User: The target is the ascorbate-specific PTS system EIIA component from the Terrabacteria group.

Target sequence: MLLRDIYEQNHYAFVKTPMTWEESIRECCKPLEADGTVNPEYADDIIECIKKYGPYIVIVPNVAMPHSTARIGSNGKTAIGFMHSDVPVNFEDGDEEKQVKTFFTLSATDQEAHLKNMQMLVQVLMNQEVLERLKNIQSPEELLEIDKLISE

Starting minibinder: MEKLLIIMREFLKMLSKRVGNSEAAKQILKRAEYLINRFADSDDDDDDDDGDELFFEIDFVMPKLISAIMNR

Structure prediction before any mutation:
């Protein structure tokens, strides 16, 4: 369901080239900016929060959950976006636990929707088979196949 | 506001099932429980912005609980 919605809404990006962490935040937001799901300032808000609080969006090794802490619930639509990077993005030099290839961008219209997004995403994060498949994903069509593993 | 509290408690309940024997996760769970209970009490108090600050702290602590559970 989660990954199918991402695929059907075109809320995904696949990047093959190296990125700075700032570039990765802008890229993971672009699919959501394209249809008005996130505000145009959302990527800037996230970047400012990371500069202020550190890389709080890195939840577990290899997975980041970009979201703003300053404007929770201010976006136009509630959705989760997905980005895969072929080259790991370093959020903190010298810390392998802060290297990320899998990005889940959170957008919500209110605080309730934001927490529900986090709950839904946790079910993905707790599924090691899904995480491994996402780490090695090569095409957006695989999102549909991997989604079937969550629906169980 | 009641709906938000219900969601917070359901989220915490879901994570609590995964804590196992990790002392780091147990300590973060206790902190999350404390913050959610304070959030519930702030909803009964006057109309100050304490609820927004508590929500920020809850939103900040829940990913840390997830991380502690996943890293065991």
């Amino acid at each position: 369901m989660l990954l199918r919605d991402i695929y059907e809404q075109n809320h995904y990006a696949f990047v093959k080239t190296p990125m700075t962490w700032e570039e990765s935040i802008r890229e993971c937001c672009k699919p959501l900016e394209a249809d008005g799901t996130v505000n145009p300032e959302y990527a800037d808000d996230i970047i400012e929060c990371i500069k202020k609080y550190g890389p709080y969006i890195v939840i577990v090794p290899n997975v980041a959950m970009p979201h703003s802490t300053a404007r929770i619930g201010s976006n136009g639509k509630t959705a989760i976006g997905f980005m895969h990077s072929d080259v790991p993005v370093n959020f903190e030099d010298g810390d392998e636990e802060k290297q990320v290839k899998t990005f889940f961008t959170l957008s919500a219209t209110d605080q309730e929707a934001h927490l529900k997004n986090m709950q839904m995403l946790v079910q993905v994060l707790m599924n090691q088979e899904v995480l491994e498949r996402l780490k090695n994903i090569q095409s957006p069509e695989e999102l549909l196949e991997i989604d079937k593993l969550i629906s169980e | 506001m009641e709906k938000l509290l219900i969601i917070m408690r359901e989220f915490l309940k879901m994570l609590s099932k995964r804590v196992g024997n990790s002392e780091a996760a147990k300590q973060i769970l206790k902190r999350a429980e404390y913050l959610i209970n304070r959030f519930a009490d702030s909803d009964d108090d006057d109309d100050d912005d304490d609820g927004d600050e508590l929500f920020f702290e809850i939103d900040f602590v829940m990913p840390k609980l997830i991380s502690a559970i996943m890293n065991r």

All structures and binding outcomes here are a model's predictions, not laboratory measurements.

The first candidate is L4E + E10S, in binder helix 1. Leu4 rests against target Gln111, Glu112 and Leu115, while Glu10 grazes target Gln119. What happens?

Model: Computed binding goes down, so the start remains the reference. Glu4 keeps those neighbours and Ser10 hydrogen-bonds to Gln119, but binder Met14 and Leu15 lose contacts. Glu4 may repel Glu112, though neither change is tested alone.

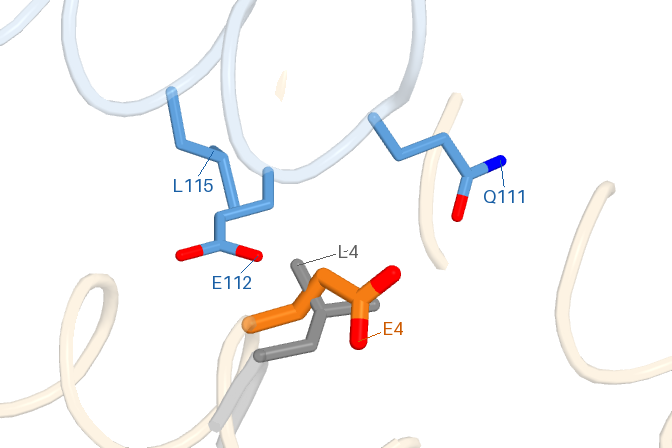
L4E beside target Gln111, Glu112 and Leu115, with the old side chain gray, the new orange and target residues blue. Here and below, any dashes link polar atoms that lie close in one sampled model; only those that persist from model to model count as bonds in the text.

User: In binder helix 3, Asp59 hydrogen-bonds to target His114. What about D59E?

Model: The modelled interface deteriorates. Glu59 bonds to both target His67 and His114, but binder Leu15 leaves target Val122. The longer side chain may shift the binder.

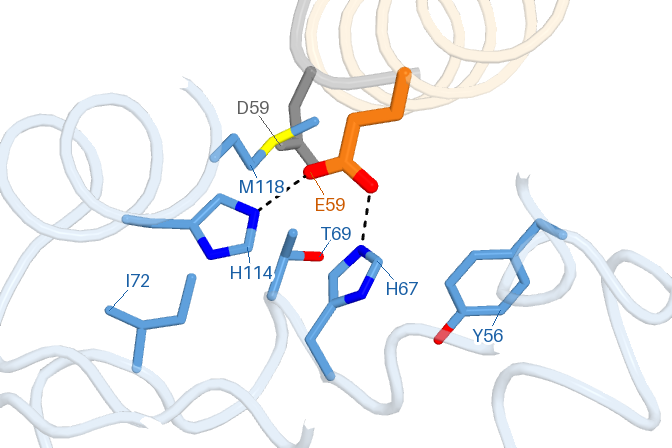
D59E near target His67 and His114.

User: And L4K + F11Y? Binder Leu4 meets target Gln111, Glu112 and Leu115; Phe11, on the same helix, meets target Met118, Gln119 and Val122.

Model: The pair is predicted to weaken binding greatly. The binder cannot be placed reliably, so contacts offer no explanation.

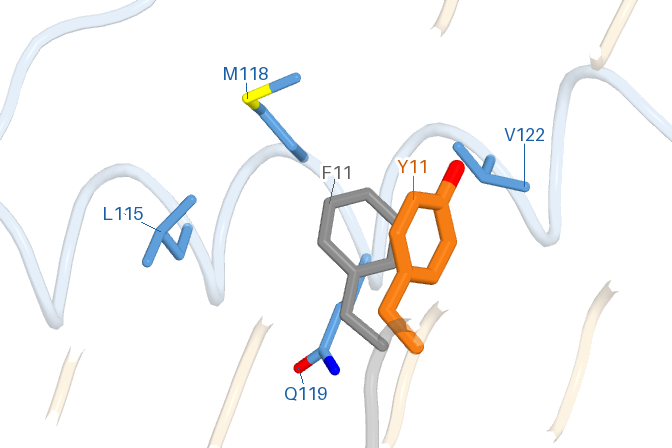
F11Y with target Leu115, Met118, Gln119 and Val122.

User: What does D59H do, replacing the aspartate bonded to target His114?

Model: Computed binding goes down, and the binder's placement is uncertain. Histidine is bulkier and lacks the negative charge; either could matter.

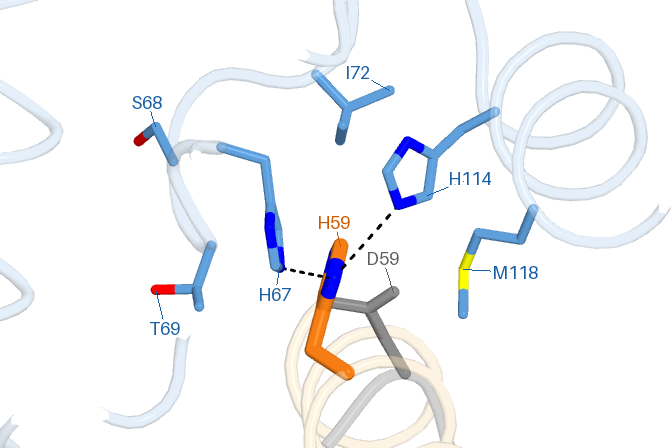
D59H among target His67, Thr69 and His114.

User: Binder Leu15, in helix 1, touches target Val122. How does L15P fare?

Model: The modelled interface deteriorates sharply, leaving no trustworthy arrangement. Proline lacks the backbone hydrogen-bond donor a helix uses, so it probably disrupts helix 1.

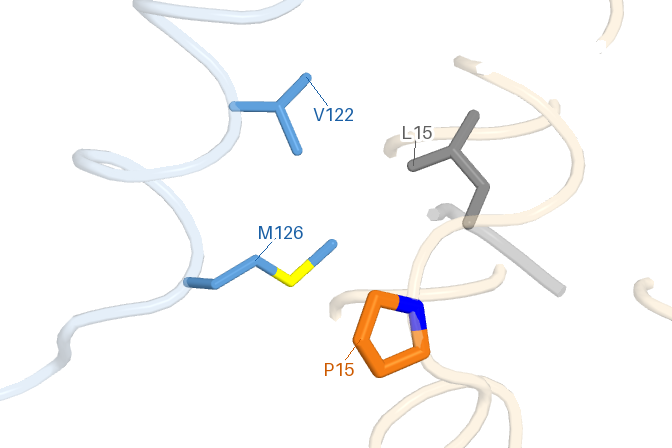
L15P, overlaid on the reference's pose, near target Val122 and Met126.

User: Binder Ile7, in helix 1, lies against target Glu112, Leu115 and Lys116. What about I7R?

Model: Computed binding goes up, and this becomes the reference. Arg7 retains those contacts, adding a salt bridge to Glu112 and a hydrogen bond to target Gln119. These likely outweigh the nearby positive charge of Lys116.

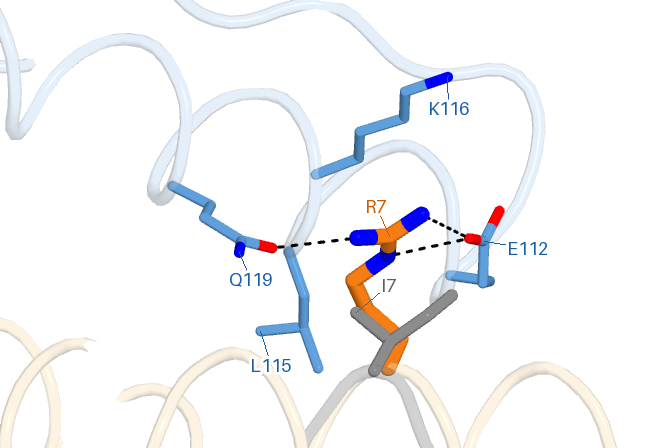
I7R with target Glu112, Leu115, Lys116 and Gln119.

User: What about F11M, where the binder's ring covers target Met118, Gln119 and Val122?

Model: It is predicted to weaken binding. Met11 holds only Met118, suggesting that a flexible chain cannot replace the ring's broad surface.

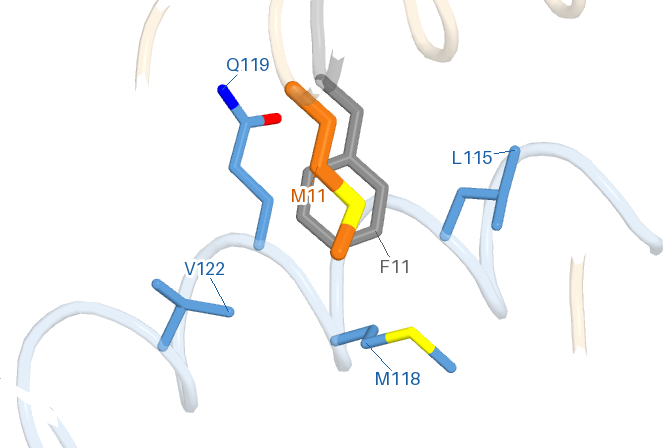
F11M facing target Met118, Gln119 and Val122.

User: And F60L + P63I, in binder helix 3? Phe60 touches target Tyr56, and Pro63 touches target Met65 and Met118.

Model: The modelled interface improves, and both changes join the reference. Leu60 keeps Tyr56, Ile63 keeps only Met65, and binder Phe55 gains target His114. Removing proline may steady the helix, but neither change can be credited separately.

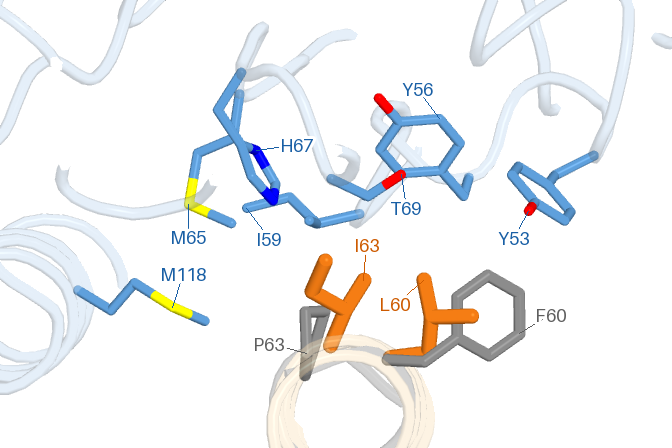
F60L + P63I near target Tyr56, Met65 and Met118.

User: Binder Phe55, in helix 3, sits among target Ile72, Gln111, His114 and Leu115. What does F55S do?

Model: Computed binding goes down. Ser55 offers just a hydrogen bond to Gln111, probably too little to repay the ring's lost packing.

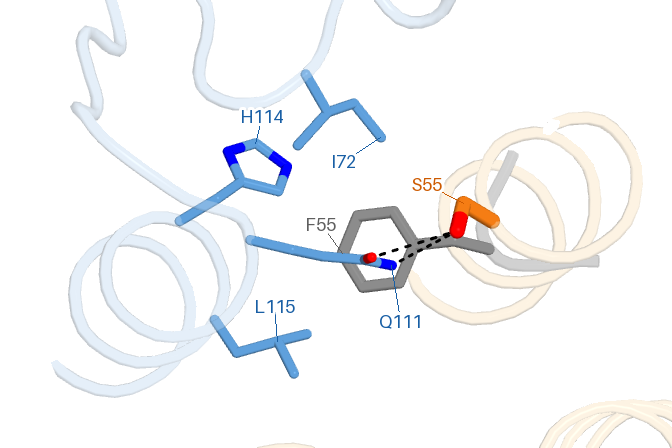
F55S with target Ile72, Gln111, His114 and Leu115.

User: How about M14F? Binder Met14, in helix 1, contacts target Gln119 and Val122.

Model: Computed binding is about the same, so the reference stands. Phe14 adds target Gln123, but binder Arg7 loses its salt bridge, and binder Phe11 and Met70 lose some packing. Gains and losses may cancel.

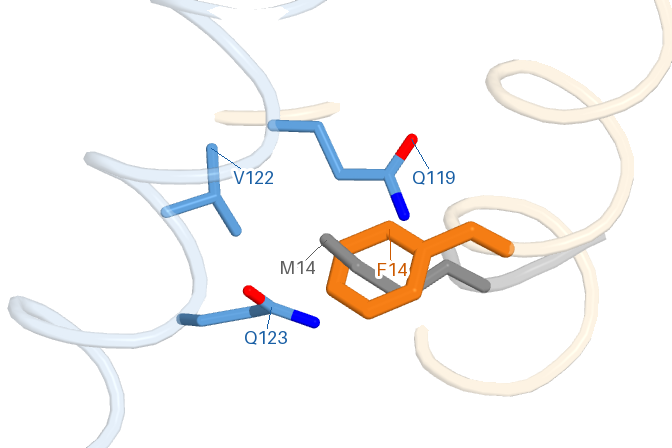
M14F beside target Gln119, Val122 and Gln123.

User: Binder Arg7 pairs with target Glu112 and bonds to target Gln119. What happens with R7K?

Model: The modelled interface deteriorates. Lys7 touches target Glu112 and Leu115 but makes neither polar link. Arginine's reach and multiple hydrogen-bond donors seem to matter beyond charge alone.

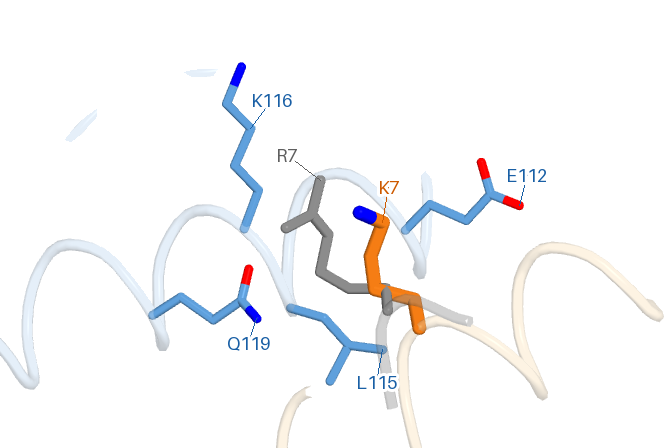
R7K near target Glu112, Leu115 and Gln119.

User: Binder Phe56, in helix 3, leans on target Tyr53 and Thr69. And F56T?

Model: This change is predicted to strengthen binding and enters the reference. Thr56 keeps both contacts and hydrogen-bonds to the Thr69 backbone. Binder Asp59 also gains a bond to Thr69, and binder Leu60 reaches Tyr53, although contacts with target Met126 are lost. A small polar residue probably fits this loop more closely.

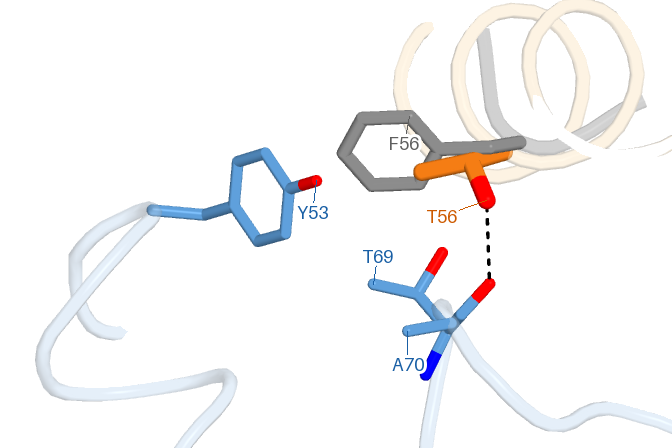
F56T with target Tyr53, Thr69 and Ala70.

User: What about E2A + M62L? Binder Glu2, in a loop, has no lasting target contact; Met62, in binder helix 3, brushes target Met118.

Model: Computed binding holds roughly level, and neither is kept. Ala2 stays unengaged and Leu62 only skims target Leu115 and Met118, so both positions appear peripheral.

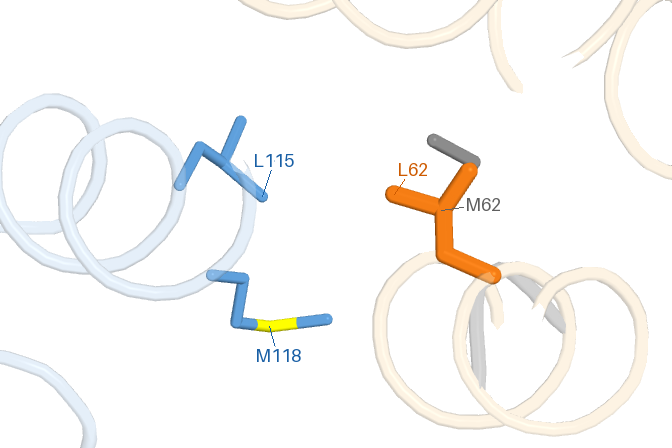
M62L near target Leu115 and Met118.

User: And I66K + M70W, in binder helix 3? Ile66 contacts target Val122, and Met70 contacts target Val60 and Leu125.

Model: Computed binding goes down steeply, with no dependable placement. A charge on this hydrophobic patch, an oversized ring, or both could be responsible.

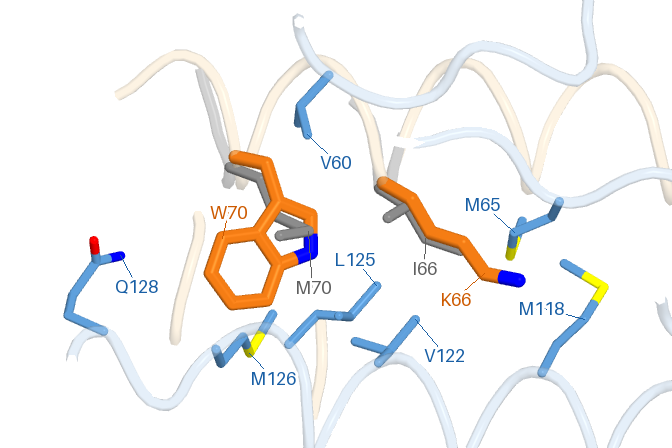
I66K + M70W, overlaid on the reference's pose, near target Val60, Val122 and Leu125.

User: Binder Asp59 now bonds to target His67, Thr69 and His114 and touches target Ile72. What does D59Y do?

Model: The modelled interface deteriorates severely. Tyr59 keeps the histidine bonds and spreads onto target Leu115 and Met118, but loses the Thr69 bond, while binder Met8, Phe55 and Thr56 lose contacts. Taken with glutamate and histidine, this suggests a polar site sized for aspartate.

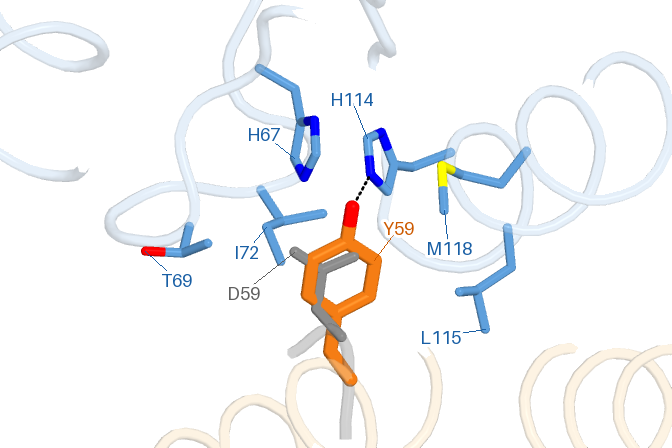
D59Y among target His67, Thr69, His114 and Met118.

User: What about M62L alone, at that light contact with target Met118?

Model: The modelled interface is essentially unchanged, and the reference keeps Met62. Leucine again grazes target Leu115 and Met118, probably too lightly to matter.

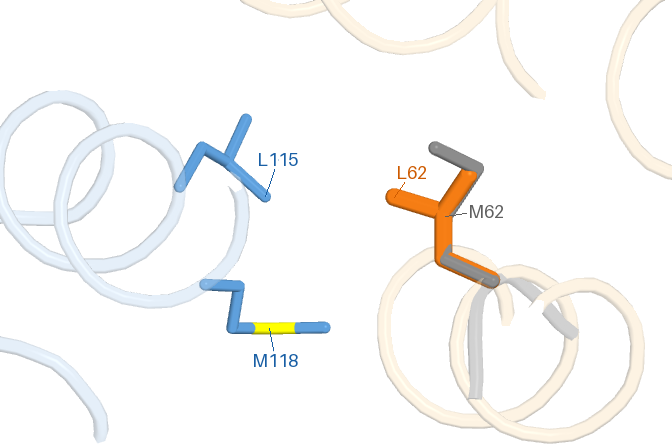
M62L beside target Leu115 and Met118.

User: And F11Y alone, with binder Phe11 against target Met118, Gln119 and Val122?

Model: It is predicted to weaken binding. Tyr11 keeps Met118 and Gln119 but trades Val122 for target Leu115. The hydroxyl may displace the ring on this largely hydrophobic surface.

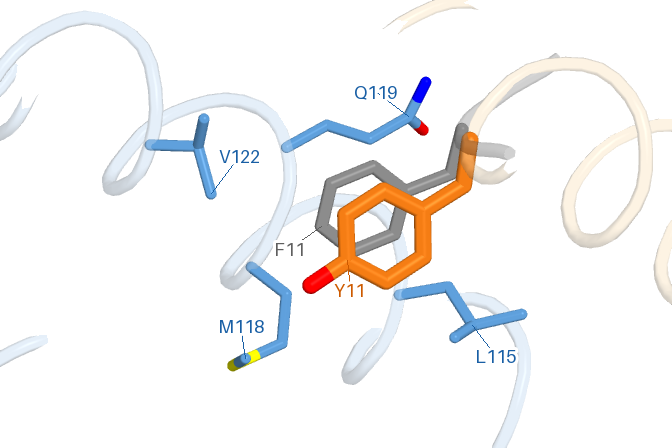
F11Y facing target Leu115, Met118, Gln119 and Val122.

User: Which design comes out best, and what does this target want?

Model: The best carries I7R + F56T + F60L + P63I, with a confidently modelled interface and computed binding far above the start.

Its sequence: MEKLLIRMREFLKMLSKRVGNSEAAKQILKRAEYLINRFADSDDDDDDDDGDELFTEIDLVMIKLISAIMNR

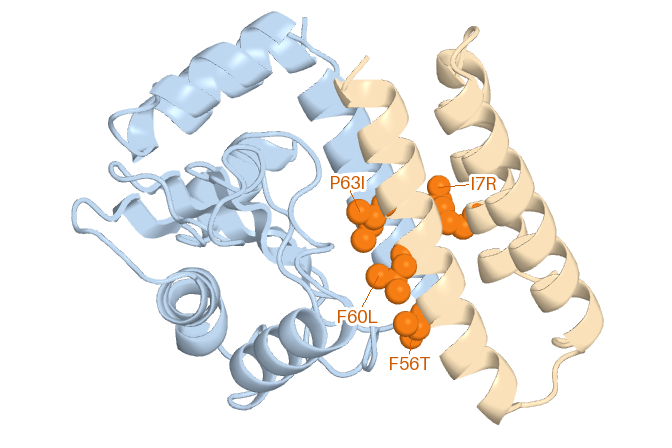
The final complex, with the target pale blue, the binder pale orange and the changed side chains as orange spheres.

The predictions favor two binder helices that combine hydrophobic packing with well-placed polar groups. On helix 1, they favor arginine at 7, reaching target Glu112 and Gln119, and phenylalanine at 11, covering target Met118 and Val122. On helix 3, they favor phenylalanine at 55 against target Ile72 and Leu115, threonine at 56 beside target Thr69, and aspartate at 59 between target His67 and His114. Leu60 with Ile63 is favored as a pair, and the case for keeping binder Leu4, Ile66 and Met70 also rests on combined changes.

They argue against proline at 15, lysine at 7, methionine or tyrosine at 11, serine at 55 and larger residues at 59. Extra contacts at one position are a poor guide when the rest of the modelled interface gives some up.